Target, a type II toxin-antitoxin VapC family toxin from a Nitrospirota bacterium: MTETVFVDSFAWIAAINKSDDYHEISLKAIETFLKNGIKLITSNYVIIETINALSKAEFRKAVAEFVDKLEKSPSVEIITITDEIYNNAWMLYQQRMDKDWGITDCTSFEVMRIFNIKKAFTNDKHFEQAGYFLVLK

Starting design, a nanobody (VHH): QVQLQESGGGLVQAGGSLRLSCAASGSISDFFLMGWYRQAPGKEREFVAAIFSDGSTIYADSVKGRFTISRDNAKNTVYLQMNSLKPEDTAVYYCAVQPLDNLFKAYWGQGTQVTVSS

The site combines a helical stretch of the target, including Glu24, Ile25, Lys28, Ala29 and Phe33, with strand residues Val5 and Lys119 and the tail from Phe133 to Lys137. The binder's CDR1 and CDR2 lie mainly against the helix, while CDR3 reaches toward the tail. Numbering is sequential along each chain and follows no antibody scheme. All structures and binding effects here are predicted by computation, and none is measured in a laboratory.

The first candidate, F52M/L100F, scores far below the starting design, which remains the running best. The binder's Phe52 in CDR2 rests against target Glu24, Ile25 and Lys28, whereas its Leu100 in CDR3 only grazes target Thr32 and Asn36. No reliable bound arrangement emerges after the edits. Losing a flat ring or adding bulk at the rim could each be responsible.

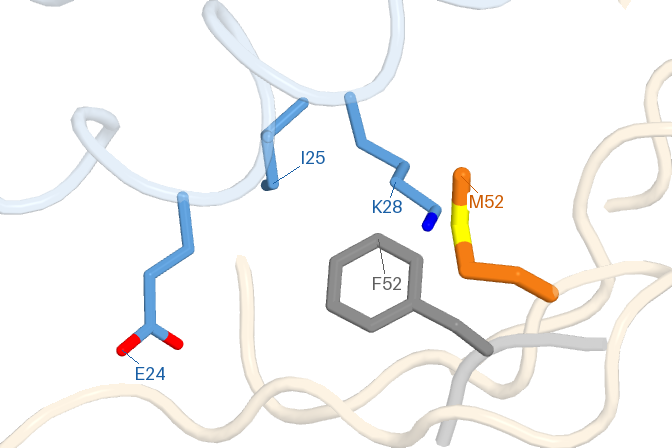
F52M beside target Glu24, Ile25 and Lys28, with the old side chain gray, the new one orange and target residues blue. The close-ups each come from a single predicted structure, whose polar contacts are dashed; a bond that most other predictions lack is treated as absent in the text.

F32N is strongly disfavored by the calculation. The binder's Phe32 in CDR1 lies against target Lys28, Ala29 and Leu136, linking helix and tail. With asparagine the complex cannot be placed with confidence, probably because a small polar amide cannot cover that largely nonpolar surface.

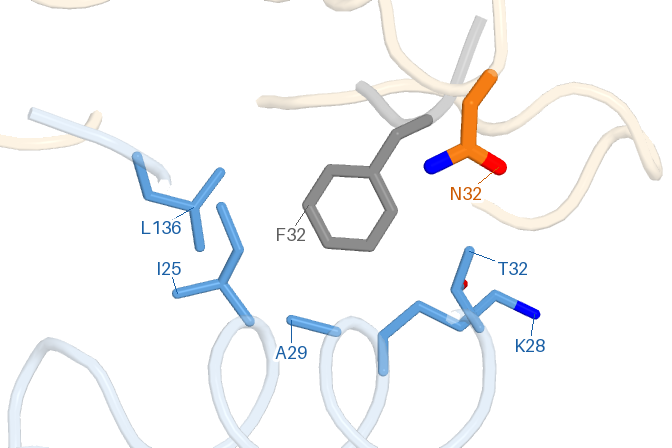
F32N with target Ile25, Lys28, Ala29, Thr32 and Leu136.

Q98L scores about level with the running best and is not kept. Leucine at this CDR3 position contacts target Leu136, as glutamine does, while the binder's Phe32 loses touch with that residue. Extra hydrophobicity alone appears to bring no net benefit here.

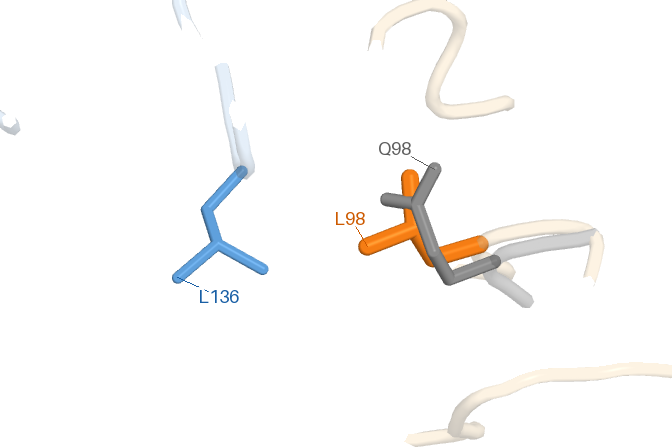
Q98L next to target Leu136.

I58V/L100T outperforms the starting design in silico and becomes the running best. In CDR2, Ile58 touches target Glu24 and Ile25, and the shorter valine keeps only Glu24. The binder's Thr100 skims target Thr32 and Asn36 much as leucine does. A small polar residue may suit that edge, but the contacts do not explain the gain, and neither edit can be credited alone.

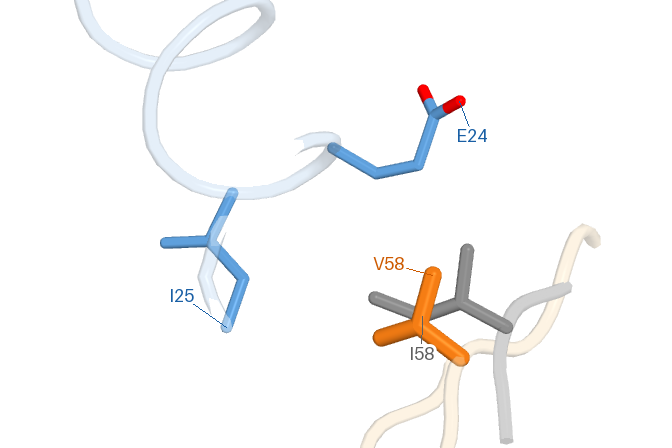
I58V beside target Glu24 and Ile25.

F104W is predicted to weaken binding sharply. The binder's Phe104 in CDR3 nestles among target Val5, Phe33, Lys119, Phe133, Leu134 and Val135. Tryptophan leaves no dependable model of the complex, which suggests that this mostly hydrophobic pocket cannot accommodate the larger ring system.

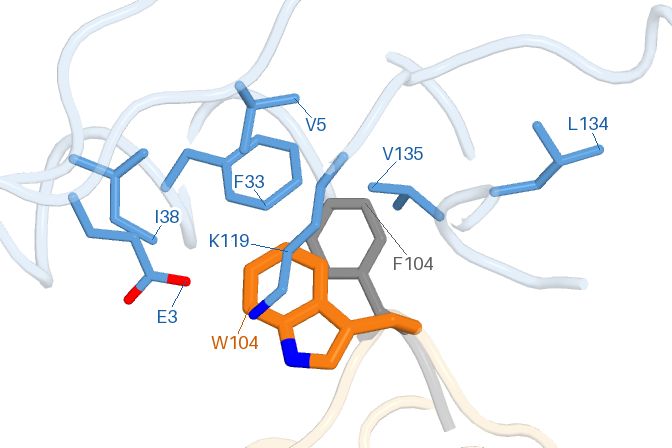
F104W among target Glu3, Val5, Phe33, Ile38, Lys119, Leu134 and Val135.

D54E scores below the running best. Glutamate preserves the salt bridge that Asp54 in CDR2 makes with target Lys28. Elsewhere, binder Phe104 gains contact with target Ala120 and binder Ala106 with target Leu136, but binder Phe32 loses Leu136. The longer acid may shift the binder slightly, so keeping the charge does not guarantee the same fit.

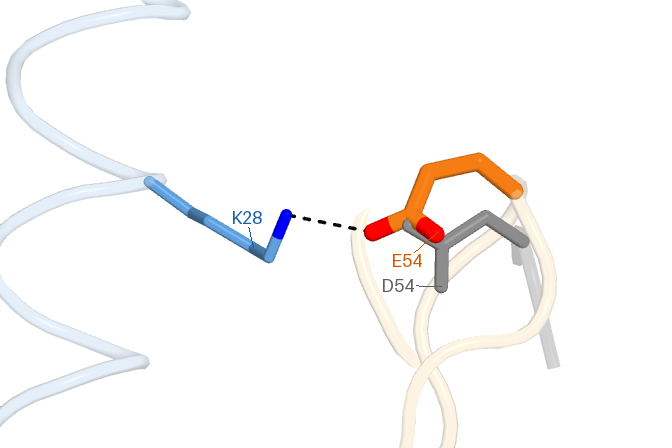
D54E with target Lys28.

F32E/D54E underperforms by a wide margin in silico, and its placement on the target is uncertain. Since D54E alone retains its salt bridge and costs less, the further drop probably comes from putting a charge where the binder's Phe32 covers target Ala29 and Leu136.

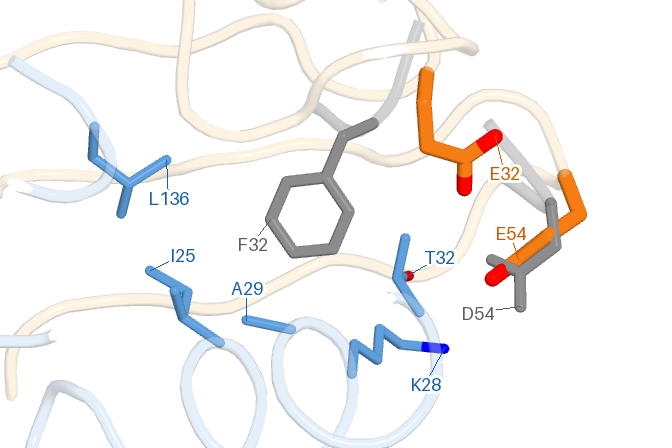
F32E/D54E overlaid on the earlier design's pose, with target Ile25, Lys28, Ala29, Thr32 and Leu136.

The calculation heavily disfavors F52Q/F104W and finds no convincing complex. Glutamine removes the binder's ring from target Glu24, Ile25 and Lys28, while tryptophan enlarges the one beside target Phe33. F104W causes a large drop by itself, so this candidate says little about position 52.

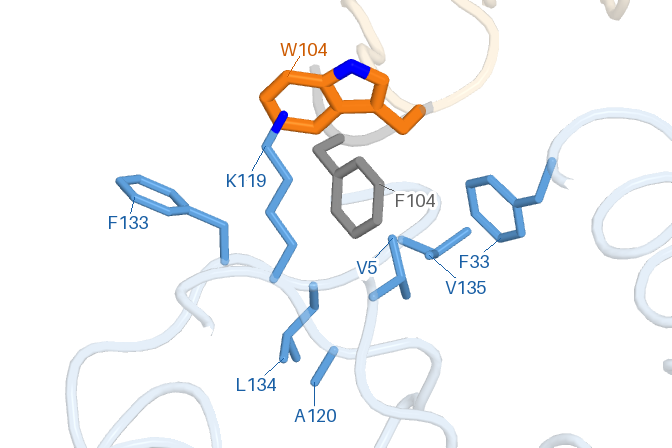
F104W from this pair, overlaid on the earlier design's pose, with target Val5, Phe33, Lys119, Ala120, Phe133, Leu134 and Val135.

D54G/F104L scores far below the running best. Glycine cannot form the salt bridge to target Lys28, and leucine offers less surface than phenylalanine to the pocket around target Val5 and Phe33. With no trustworthy bound model and both edits made together, their shares of the loss are unknown.

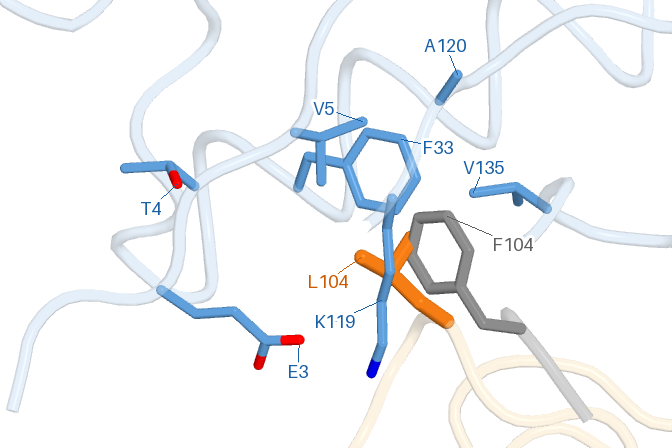
F104L with target Glu3, Thr4, Val5, Phe33, Lys119, Ala120 and Val135.

For V58I/Y59L, the prediction is much weaker binding, with no well-defined docking. The binder's Val58 touches target Glu24, and its Tyr59 only brushes target Asp21. Because the starting design accommodates Ile58, suspicion falls on Y59L, perhaps through an effect on the shape of CDR2, though that edit is not tested alone.

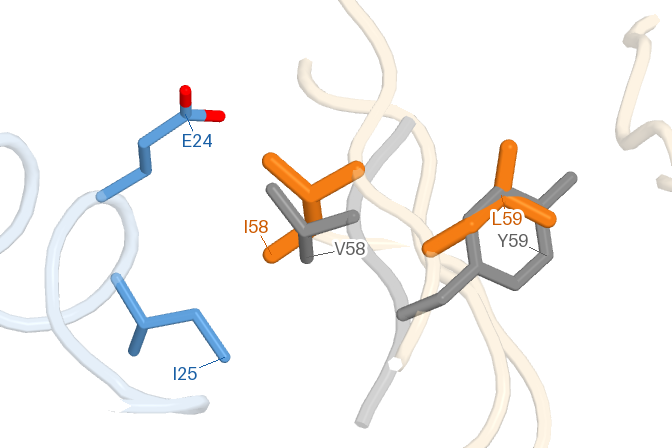
V58I/Y59L near target Glu24 and Ile25.

F32Q/T100L is strongly disfavored by the calculation, which cannot settle on a binding mode. T100L restores the starting residue at the rim near target Thr32 and Asn36. The likelier cause is glutamine replacing the binder's ring against target Lys28, Ala29 and Leu136, echoing the result with asparagine.

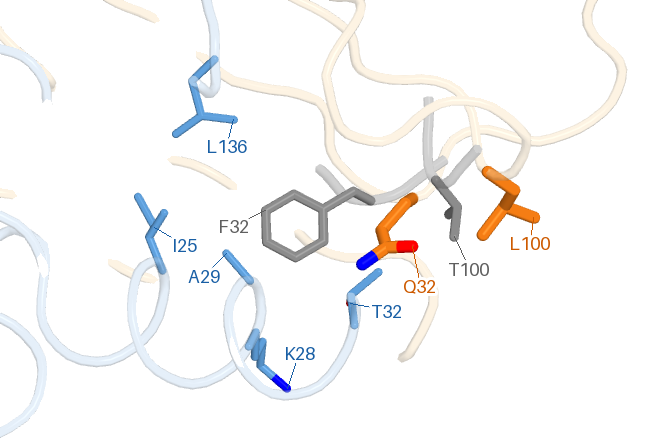
F32Q/T100L overlaid on the earlier design's pose, with target Ile25, Lys28, Ala29, Thr32 and Leu136.

F104W/A106K falls far below the running best in silico and yields no reliable complex. The binder's Ala106 in CDR3 sits at the fringe of target Leu136 and Lys137, where a lysine might meet charge repulsion. Tryptophan in the pocket is enough to account for a large loss, however, so the lysine's effect remains open.

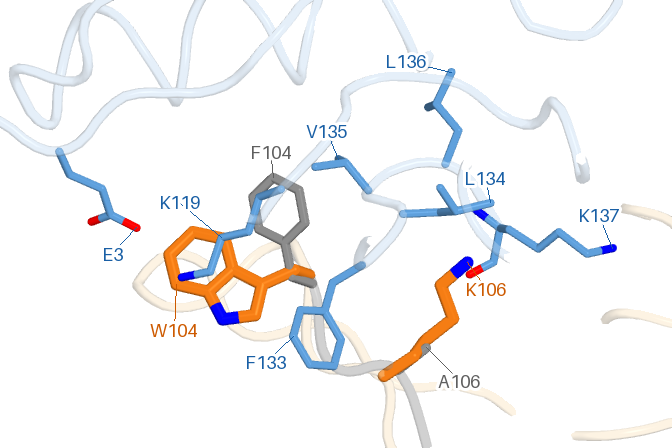
F104W/A106K with target Glu3, Lys119, Phe133, Leu134, Val135, Leu136 and Lys137.

F104Y is predicted to weaken binding greatly. Adding just a hydroxyl to the binder's ring leaves the bound position unresolved. The pocket lined by target Val5, Phe33 and Val135 may lack both the room and a hydrogen-bond partner for it, consistent with the tight fit suggested by tryptophan.

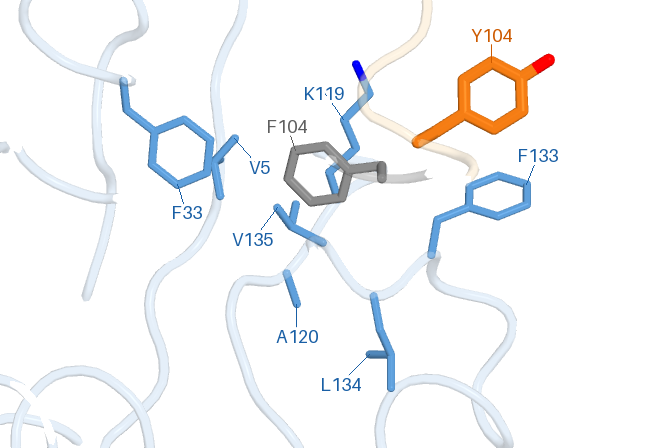
F104Y among target Val5, Phe33, Lys119, Ala120, Phe133, Leu134 and Val135.

F32Y/D54N scores far below the running best, with no credible arrangement on the target. Tyrosine adds a hydroxyl to the ring that contacts target Lys28, Ala29 and Leu136, and asparagine removes the charge that pairs with the same lysine. Either edit, or both, could explain the drop.

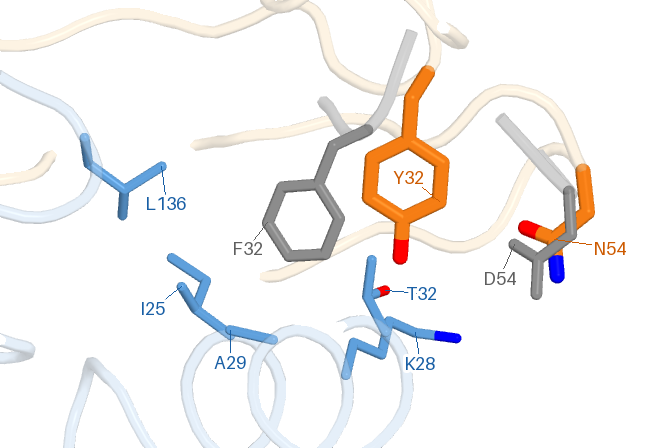
F32Y/D54N overlaid on the earlier design's pose, with target Ile25, Lys28, Ala29, Thr32 and Leu136.

Q98T is favored by the calculation and becomes the running best. Threonine keeps glutamine's contact with target Leu136, while binder Phe104 now reaches target Ala120 and binder Ala106 settles against target Leu136 and Lys137. A short, branched side chain may let CDR3 sit closer to the tail in a way leucine does not. Some of these contacts also appear with D54E, so they are unlikely to be the whole explanation.

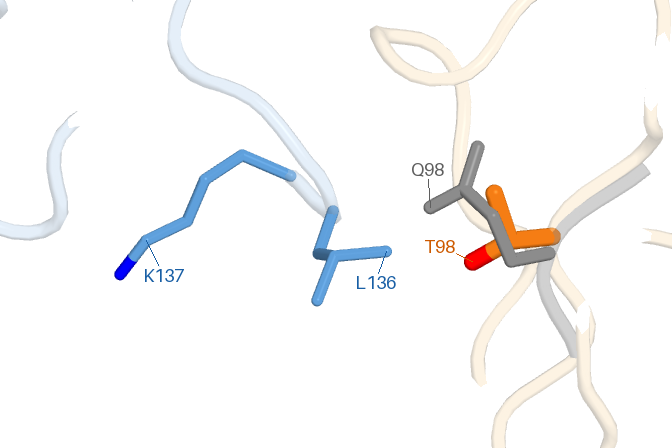
Q98T beside target Leu136 and Lys137.

L33Y underperforms the running best badly in silico. The binder's Leu33 in CDR1 at this stage touches both target Ile25 and Leu136. Tyrosine gives no dependable bound structure, plausibly because its long, polar-tipped ring crowds the space between those aliphatic side chains.

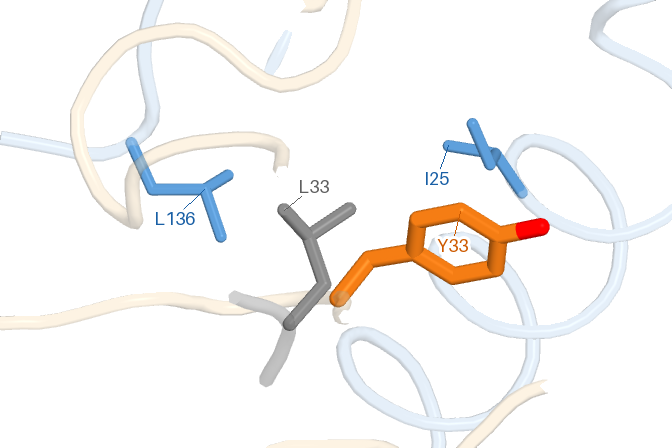
L33Y with target Ile25 and Leu136.

The best design overall carries I58V/Q98T/L100T and scores far above the start, with moderate confidence in its predicted interface.

Final sequence: QVQLQESGGGLVQAGGSLRLSCAASGSISDFFLMGWYRQAPGKEREFVAAIFSDGSTVYADSVKGRFTISRDNAKNTVYLQMNSLKPEDTAVYYCAVTPTDNLFKAYWGQGTQVTVSS

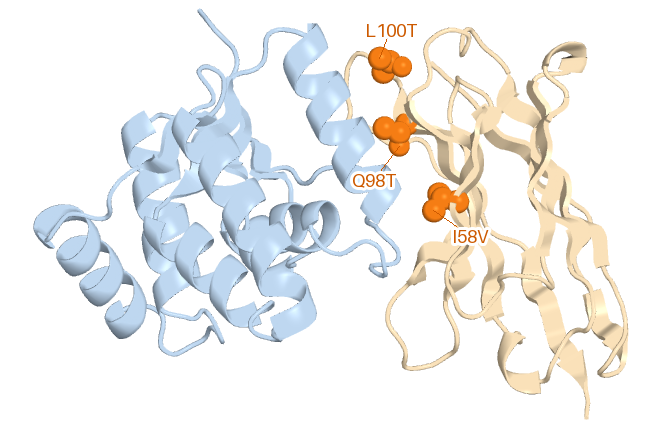
The whole final complex, with the target pale blue, the binder pale orange and side chains that differ from the start shown as orange spheres.

Against this target, the predictions favor a binder with closely fitted hydrophobic side chains. Phenylalanine at binder position 104 fills the pocket around target Val5, Phe33 and Val135, and another at 32 links target Lys28 and Ala29 to Leu136. Leucine at 33 suits target Ile25 and Leu136, and the short aspartate at 54 is preferred to glutamate opposite target Lys28. The final model also has binder Phe47, Phe52 and Val58 against target Ile25, a backbone hydrogen bond from binder Leu103 to target Leu136, and a salt bridge from binder Glu44 to target Lys125, though no candidate tests these in isolation.

Around that core, the predictions favor compact residues: threonine at binder position 98, and valine at 58 together with threonine at 100. They argue against tryptophan or tyrosine at 104, small polar or acidic replacements at 32, tyrosine at 33 and a longer acid at 54.